The starting design is a 112-residue nanobody set against a GH25 family lysozyme from Lactiplantibacillus plantarum. It sits on a mostly looped, acidic patch, which it reaches with both its CDRs and its framework.

Target sequence: MSLNGFDVASYQAGMNVGEVAGDFVLVKATEGIDYTNPEFNGHAKQTLSAGKKLGVYHFIRNDSDIKQQADYFLTVVKPYIGKAMLVLDFENTTGSTIQNQAGVGLAKQWLDYVYQQTGVRSVLYTGD

Starting nanobody: EVQLVESGGGLVQAGGSLRLSCVASGIIISDHTMAWYRQPPGNERDWVATISKKPISYADSVKGRFTVSRDNAKNTLYLQMNSLEPEDTATYYCWDRDEEIWGQGTLVTVSS

The predicted pose of the binder on its target:
């Protein structure tokens, strides 16, 4: 069942979610073990203040431990657990391919671990 | 010219230790995310360890045995490998995520 306006399945990396019309805004939180979106808190707060539904996402990488990535994400999005949809962005990057059998295993580990830690099922986004 | 050059590989007995070096030239790596990968004979390249400005991460198969570190004054990335096993036999590569460049690799052979 999709929300009005912005469907997670149509999300593209690097989109300015603050300019997306509709009921739902998806905001990047983290990537790997060492990147936090500097706009994350501002956009997340703006989304909720506007009465819109919020999703927050992690961009998974295949160059660091999955539990570390998930813990980093959960630390950043802690104020929004239970208030926002949790999303895993599972896409290839220039110079790094993750959309393969090994990468599906990593995504599954992340999704299962986040569910174990929060009781909230995350949504997988693949960019297609 | 931007280069990463690995060294320190060789033949070592199981249970032994080696220290690999990756010297960077043409770039400063102090704030870069750097990684070690390895390619066992006839297999795909596998992730081993990553060092960012602060966080460090290891593959499960090497945790507690391998330590990645960086000497900013020498612009060099290190991999200390202890308690080596025959399964650690591979060509080891240094990778700079920020520049998206690889080194040429250094061969490590662990004999039983």
């Amino acid at each position: 069942m999709s929300l009005n306006g912005f469907d997670v399945a149509s999300y593209q990396a690097g989109m300015n979610v603050g300019e997306v019309a509709g009921d739902f805004v998806l905001v990047k939180a983290t990537e790997g073990i060492d990147y936090t979106n500097p706009e994350f808190n501002g956009h997340a707060k703006q989304t909720l203040s506007a009465g819109k539904k919020l999703g927050v996402y992690h961009f998974i990488r295949n160059d660091s431990d999955i539990k570390q990535q998930a813990d980093y994400f959960l630390t950043v999005v802690k104020p929004y657990i239970g208030k926002a949809m949790l999303v895993l962005d599972f896409e290839n990057t220039t110079g790094s391919t993750i959309q393969n059998q090994a990468g599906v295993g990593l995504a599954k580990q992340w999704l299962d671990y986040v569910y174990q830690q929060t009781g909230v099922r995350s949504v997988l986004y693949t960019g297609d | 010219e931007v280069q990463l050059v690995e060294s320190g590989g060789g033949l070592v007995q199981a249970g032994g230790s080696l220290r690999l070096s990756c010297v960077a030239s043409g770039i400063i790596i102090s704030d870069h995310t750097m990684a070690w990968y390895r390619q066992p004979p006839g297999n795909e390249r596998d992730w081993v360890a990553t060092i960012s400005k602060k966080p460090i991460s290891y593959a499960d198969s090497v945790k507690g045995r391998f330590t990645v570190s960086r000497d900013n004054a020498k612009n060099t990335l290190y991999l200390q490998m202890n308690s080596l096993e025959p399964e650690d036999t591979a060509t080891y590569y240094c990778w700079d995520r920020d520049e998206e460049i690889w080194g040429q690799g250094t061969l490590v052979t662990v004999s039983s």

Numbering is sequential along each chain, not by an antibody scheme. Every structure and binding effect described here is a computational prediction, not a measurement.

The binder's Trp47 lies across the target's Asp63, Ser64 and Asp65 and, like the binder's Thr50, hydrogen bonds to the Asp63 backbone. The binder's Thr33 and Ser52 hydrogen bond to the target's Asp34, while Ile56 and Ser57 reach the target's Gln68. The binder's Arg97 and Lys63 form salt bridges with the target's aspartates. Each mutant is built from, and compared with, the best design so far: the incumbent.

## Mutant 1: P55A/D98N/E100Q

Do the predictions make P55A/D98N/E100Q worth synthesizing for tighter binding?

Result: Yes, it is predicted to bind better and becomes the incumbent. In CDR2, Ala55 rests against the target's Ile33, as the proline did. In CDR3, position 98 has no stable contact before or after, while Gln100 hydrogen bonds to the backbone of the target's Thr94, which the glutamate only grazed. The binder's Lys54 now lies against the target's Asp34 and bonds to its backbone, as Ser52 eases away but keeps its hydrogen bond. Shedding negative charge plausibly suits an acidic patch, though no single replacement can take the credit.

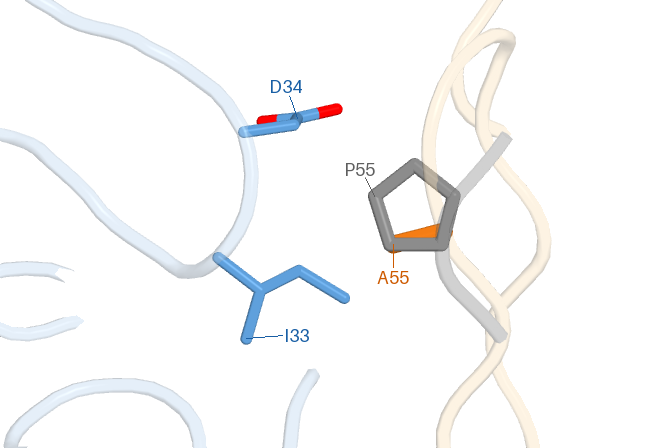
P55A beside the target's Ile33 and Asp34, with the old side chain gray, the new one orange and target residues blue. The close-ups each come from a single predicted structure, whose polar contacts are dashed; the text goes by what most predictions agree on, which may be fewer bonds.

## Mutant 2: R97T

Would a colleague be right to expect poorer binding from R97T?

Result: Yes, predicted binding is far poorer. In CDR3, Arg97 forms salt bridges with the target's Asp34 and Asp63 and lies against its Arg61, despite their like charges. Threonine has neither the length nor the charge to stand in, and the mutant finds no reliable placement.

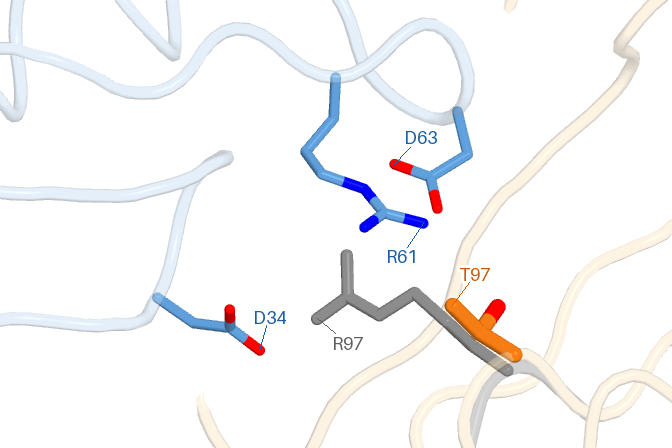
R97T overlaid on the earlier pose, with the target's Asp34, Arg61 and Asp63.

## Mutant 3: R97N

Is predicted binding lost with R97N?

Result: Yes, it declines steeply. Asparagine offers hydrogen bonds, but it is short and neutral, and again no trustworthy complex emerges. Polarity alone apparently cannot replace the arginine's salt bridges to the target's aspartates.

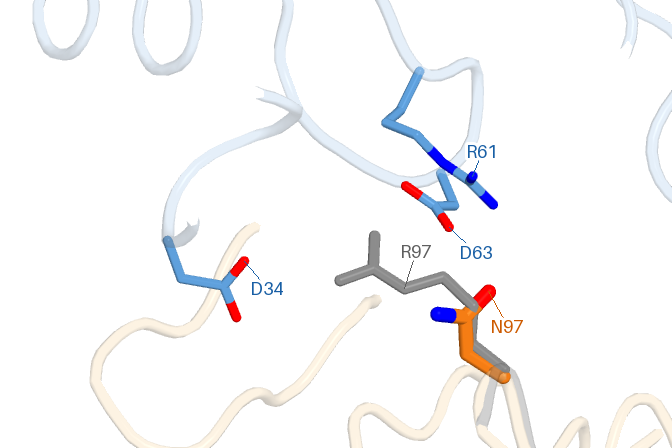
R97N overlaid on the earlier pose, with the target's Asp34, Arg61 and Asp63.

## Mutant 4: S52Y

Gain, loss or no change from S52Y?

Result: A large predicted loss. In CDR2, tyrosine trades the serine's hydrogen bond to the target's Asp34 for simple contact. The binder's Lys54 loses Asp34 too, and Ala55 leaves the target's Ile33, suggesting that the ring pushes the loop away. New contacts, from the binder's Thr33 to Asp34 and its Tyr37 to the target's Gly95 backbone, do not compensate.

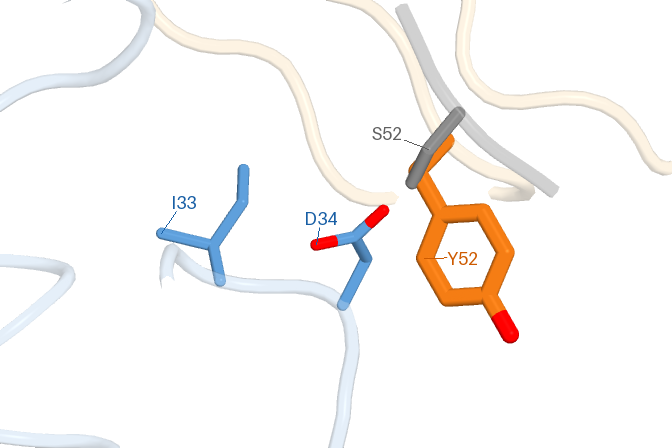
S52Y with the target's Ile33 and Asp34.

## Mutant 5: S57G

Does S57G enhance binding in the model?

Result: No, predicted binding is greatly diminished. Ser57 in CDR2 nestles against the target's Ser64 and hydrogen bonds to its Gln68 and the backbone of its Asp65. With glycine, the docking becomes uncertain, probably because the hydroxyl is gone and the backbone is more flexible.

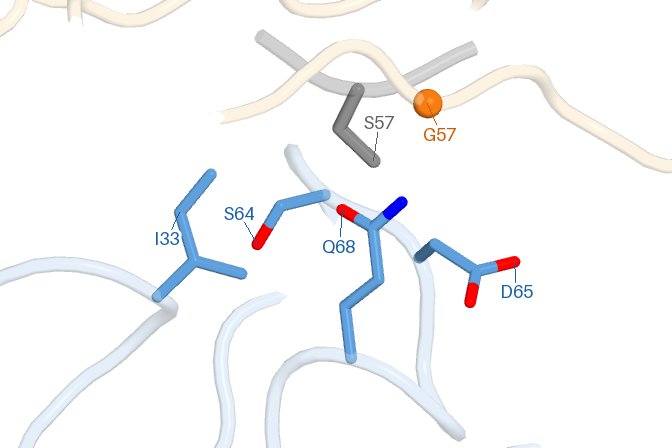
S57G with the target's Ile33, Ser64, Asp65 and Gln68.

## Mutant 6: S57R

True or false: S57R is predicted to make a weaker binder.

Result: True, it is expected to be much weaker, with no dependable binding mode. A positive charge near the target's Asp65 might look attractive, but arginine is probably too large for the space where serine makes its close hydrogen bonds.

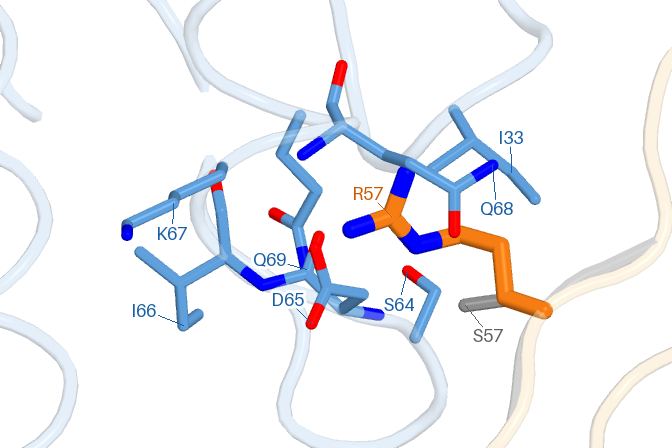
S57R overlaid on the earlier pose, with the target's Ile33 and Ser64 through Gln69.

## Mutant 7: S52G/K54N/S57G

Is S52G/K54N/S57G worth making if the goal is tighter binding?

Result: No, it is predicted to bind far worse, and its position on the target is unresolved. The replacements alter both CDR2 residues that bond to the target's Asp34 and remove the serine beside its Gln68. S57G alone already caused a large loss, so the other two cannot be judged here.

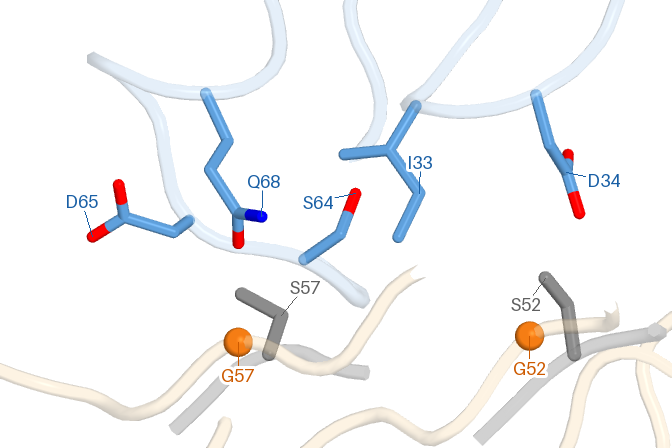
S57G and S52G with the target's Ile33, Asp34, Ser64, Asp65 and Gln68.

## Mutant 8: S52T

Suppose a colleague expects S52T to bind more poorly. Does the model agree?

Result: No, predicted binding is comparable, and the incumbent stays. Threonine keeps the hydrogen bond to the target's Asp34 and adds some packing against it. The position seems to have room for an extra methyl group, though not for tyrosine's ring.

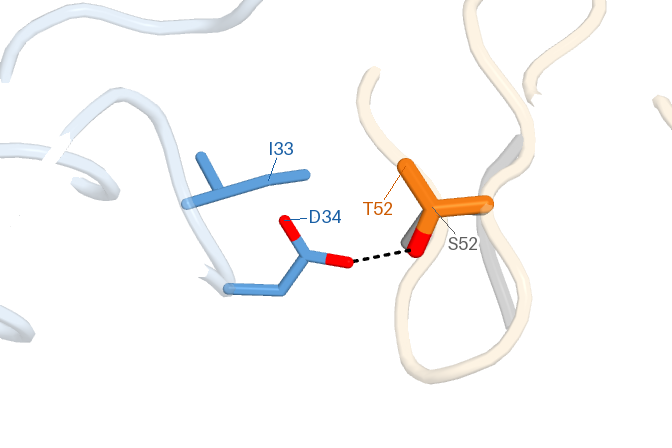
S52T with the target's Ile33 and Asp34.

## Mutant 9: K54E/W95G/R97H

Does computed binding fall with K54E/W95G/R97H?

Result: Yes, sharply, and no credible complex forms. Glu54 brings a negative charge toward the target's Asp34, Gly95 removes the CDR3 tryptophan that covered the target's Asp63, and the shorter, mostly neutral His97 is a poor substitute for a salt-bridging arginine. Any of these could contribute.

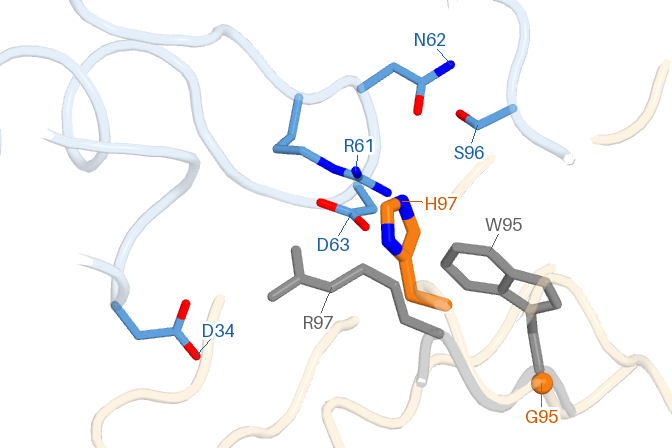
R97H and W95G overlaid on the earlier pose, with the target's Asp34, Arg61, Asn62, Asp63 and Ser96.

## Mutant 10: K54R

Does K54R bring a gain, a loss or no change?

Result: No real change is predicted, so it is not carried forward. Lys54 lies against the target's Asp34 and bonds to its backbone, whereas arginine only brushes it. Either those contacts matter little or the retained positive charge is enough.

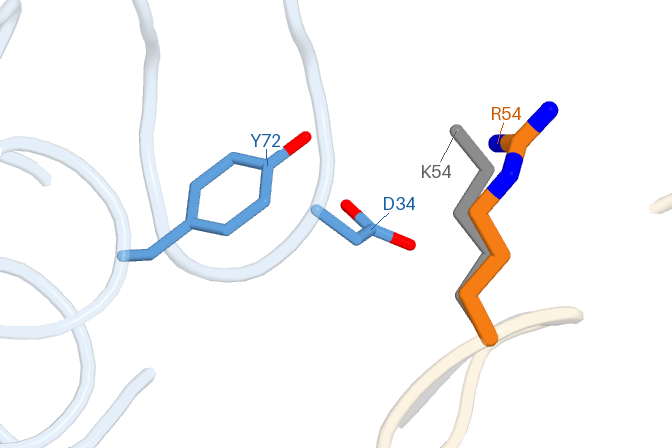
K54R with the target's Asp34 and Tyr72.

## Mutant 11: S52K/K54Y/A55Y

Is predicted binding enhanced by S52K/K54Y/A55Y?

Result: No, it is severely diminished, and the nanobody has no settled position. The replacements put a long chain and two aromatic rings where CDR2 meets the target's Ile33 and Asp34. Crowding is a reasonable guess, in keeping with S52Y, but the individual effects are unknown.

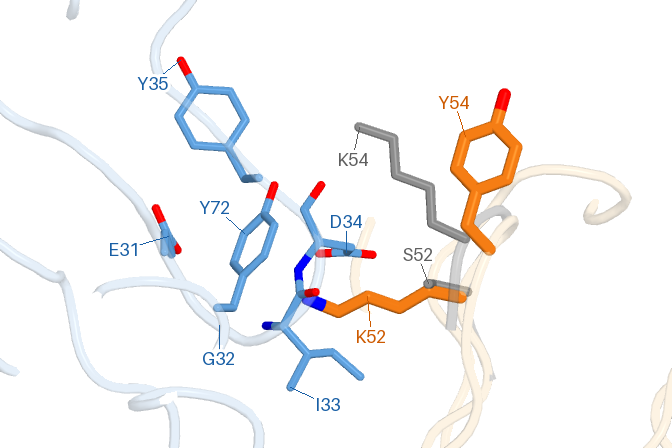
S52K and K54Y overlaid on the earlier pose, with the target's Glu31 through Tyr35 and Tyr72.

## Mutant 12: S52D/S57D/Y58D

True or false: S52D/S57D/Y58D weakens modelled binding.

Result: True, and by a wide margin, leaving no convincing pose. Ser52 bonded to the target's Asp34, Ser57 bonded to its Asp65 backbone, and Tyr58 skimmed Asp65. Aspartates at these positions face an already acidic surface, so repulsion probably adds to the loss of the serine hydroxyls.

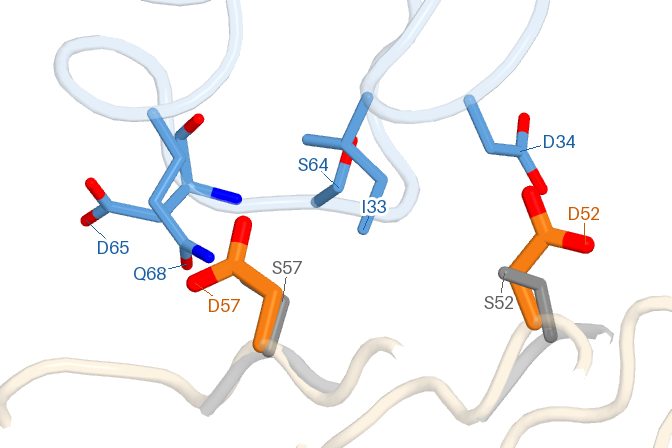
S57D and S52D overlaid on the earlier pose, with the target's Ile33, Asp34, Ser64, Asp65 and Gln68.

## Mutant 13: T33I/I56T/Y58W

Would T33I/I56T/Y58W be worth synthesizing in search of tighter binding?

Result: No, it is predicted to bind worse. The replaced residues behave much as before: position 33 in CDR1 grazes the target's Asp34, position 58 grazes its Asp65, and the backbone at 56 still bonds to its Gln68. However, the framework's Lys63 loses its salt bridge to Asp65. That may explain the decline, though the contacts do not show which replacement is responsible.

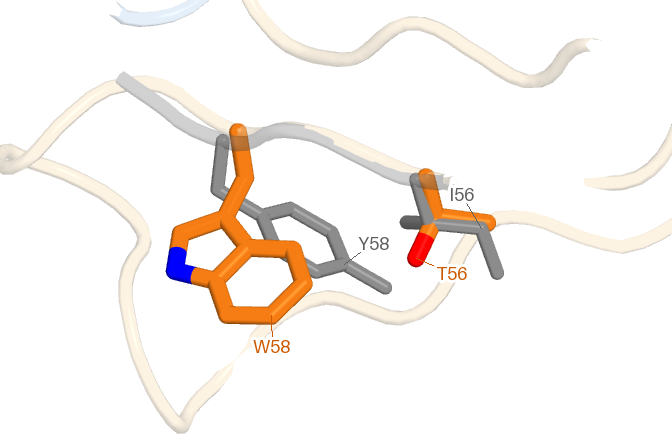
I56T and Y58W, with no target residue close enough to be drawn.

## Mutant 14: Q100N

If a colleague expects Q100N to bind more poorly than the incumbent, do the predictions agree?

Result: No, it is predicted to bind more strongly and becomes the new incumbent. The shorter asparagine gives up the glutamine's hydrogen bond to the target's Thr94 backbone and only lightly meets Thr94 and Gly95. The contacts do not explain the gain, but they suggest that this hydrogen bond was dispensable.

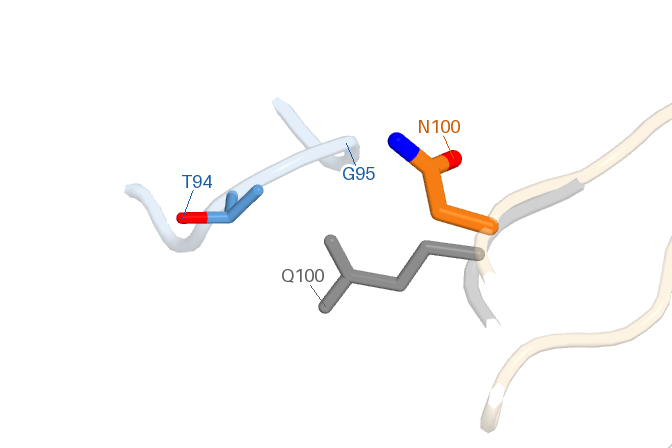
Q100N with the target's Thr94 and Gly95.

## Mutant 15: T50V/A55Y/R97D

Is binding expected to drop with T50V/A55Y/R97D?

Result: Yes, a long way, with no well-defined complex. Val50 lacks the threonine hydroxyl for bonding to the target's Asp63 backbone, and Tyr55 adds bulk beside its Ile33. Asp97 reverses the charge of an arginine that, in this incumbent, pairs with Asp63. Given the earlier losses at 97, that reversal may be sufficient.

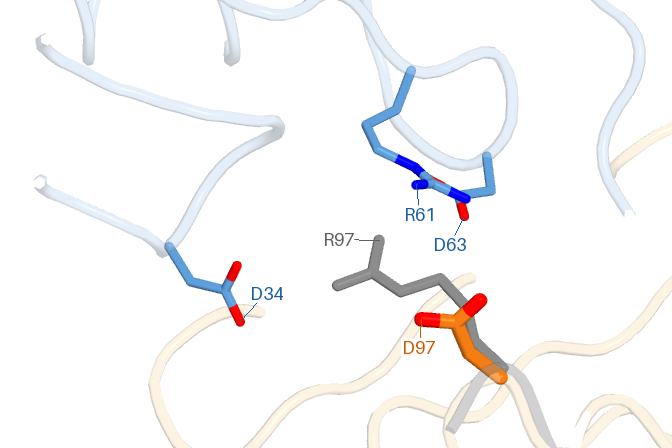
R97D overlaid on the earlier pose, with the target's Asp34, Arg61 and Asp63.

## Mutant 16: A55V/S57R/Y58F

Gain, loss or no change from A55V/S57R/Y58F?

Result: A heavy predicted loss, with the docking left in doubt. Valine beside the target's Ile33 and phenylalanine near its Asp65 are modest changes. S57R, however, caused a large loss alone in the previous incumbent and probably dominates here.

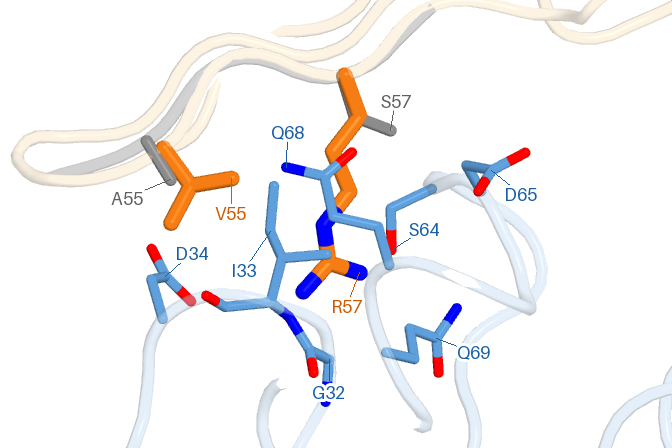
S57R and A55V overlaid on the earlier pose, with the target's Gly32 through Asp34, Ser64, Asp65, Gln68 and Gln69.

## Mutant 17: S57L

Does S57L improve computed binding?

Result: No, it is much reduced, and the mutant cannot be placed reliably. Leucine is bulky and its side chain cannot hydrogen bond to the target's Asp65 backbone or Gln68. Together with glycine and arginine, it points to a site that needs both small size and a hydroxyl.

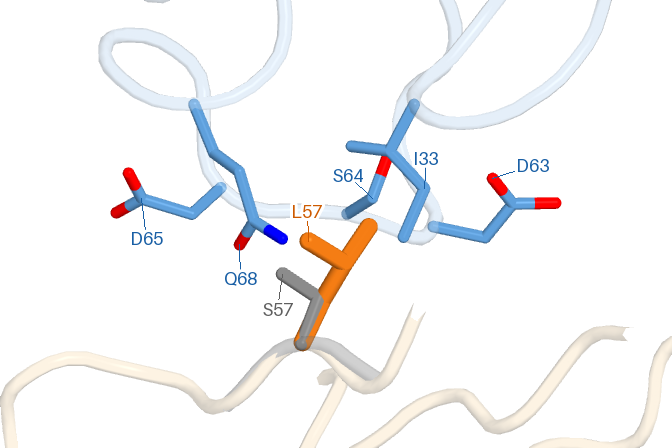
S57L overlaid on the earlier pose, with the target's Ile33, Asp63, Ser64, Asp65 and Gln68.

## Mutant 18: W95R

True or false: W95R lowers predicted affinity.

Result: True, substantially. The tryptophan lay against the target's Asp63. Arginine forms no salt bridge there; instead it bonds to the target's Gly95 backbone and sits near the like charge of its Arg61. The binder's Trp47 also loses contact with the target's Asp65. Lost aromatic packing and added repulsion are plausible causes.

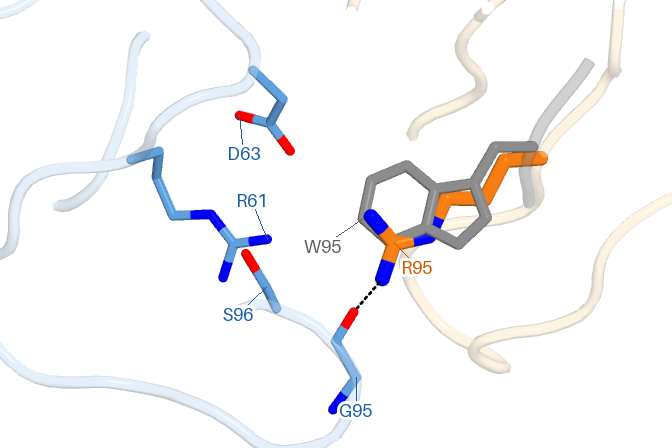
W95R with the target's Arg61, Asp63, Gly95 and Ser96.

## Mutant 19: I56V

Is I56V worth making for tighter binding?

Result: Probably not; predicted binding looks unchanged, and the incumbent stays. This CDR2 residue bonds to the target's Gln68 through its backbone, which valine does equally well.

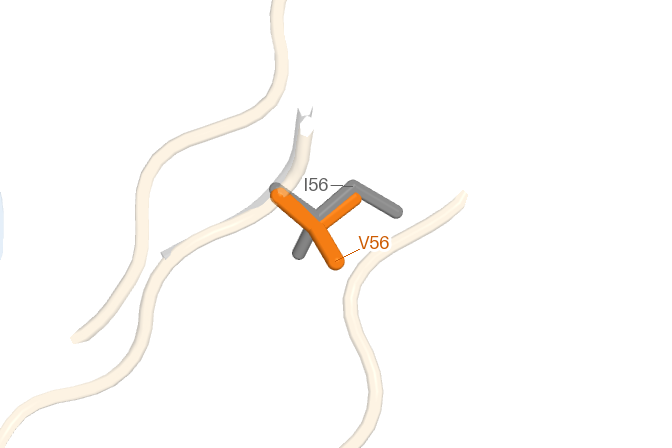
I56V, with no target residue close enough to be drawn.

## What this target wants

The best design is mutant 14, which carries P55A/D98N/E100N relative to the start. It is predicted to bind far better than the starting nanobody, with a confidently modelled interface.

Final nanobody: EVQLVESGGGLVQAGGSLRLSCVASGIIISDHTMAWYRQPPGNERDWVATISKKAISYADSVKGRFTVSRDNAKNTLYLQMNSLEPEDTATYYCWDRNENIWGQGTLVTVSS

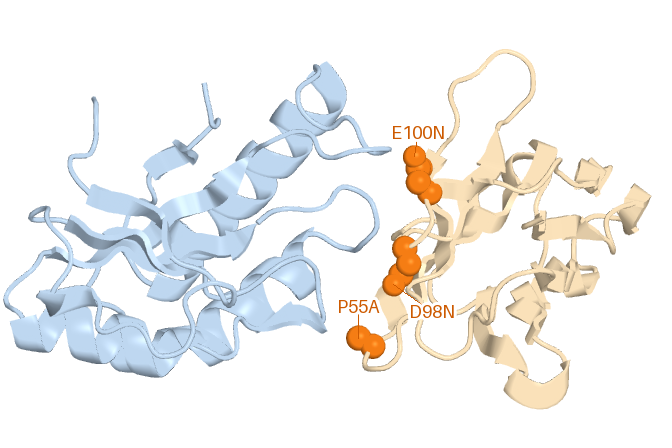
The final complex, with the target pale blue, the binder pale orange and the side chains that differ from the start as orange spheres.

The predictions favor a binder built around the target's Asp63–Asp65 loop. They call for arginine at binder position 97, pairing with Asp63, tryptophan at 95 against the same residue, and serine at 57, bonding to the Asp65 backbone and Gln68. The binder's Trp47, Thr50 and Lys63 also hold this loop, though none was tested alone.

Facing the target's Asp34, the predictions favor a small hydroxyl residue, serine or threonine, at binder position 52. Position 54 accepts lysine or arginine, and 56 accepts isoleucine or valine. Alanine at 55 and asparagine at 98 arrived as part of a favorable group, while at 100 asparagine does better than glutamine.

The changes to avoid are bulk at 52 or 57, glycine at 57, shorter neutral residues at 97 and, probably, new acidic residues facing the target's aspartates. Positive charge is no general remedy on this acidic patch: arginine is favored at 97, but brings large predicted losses at 57 and 95.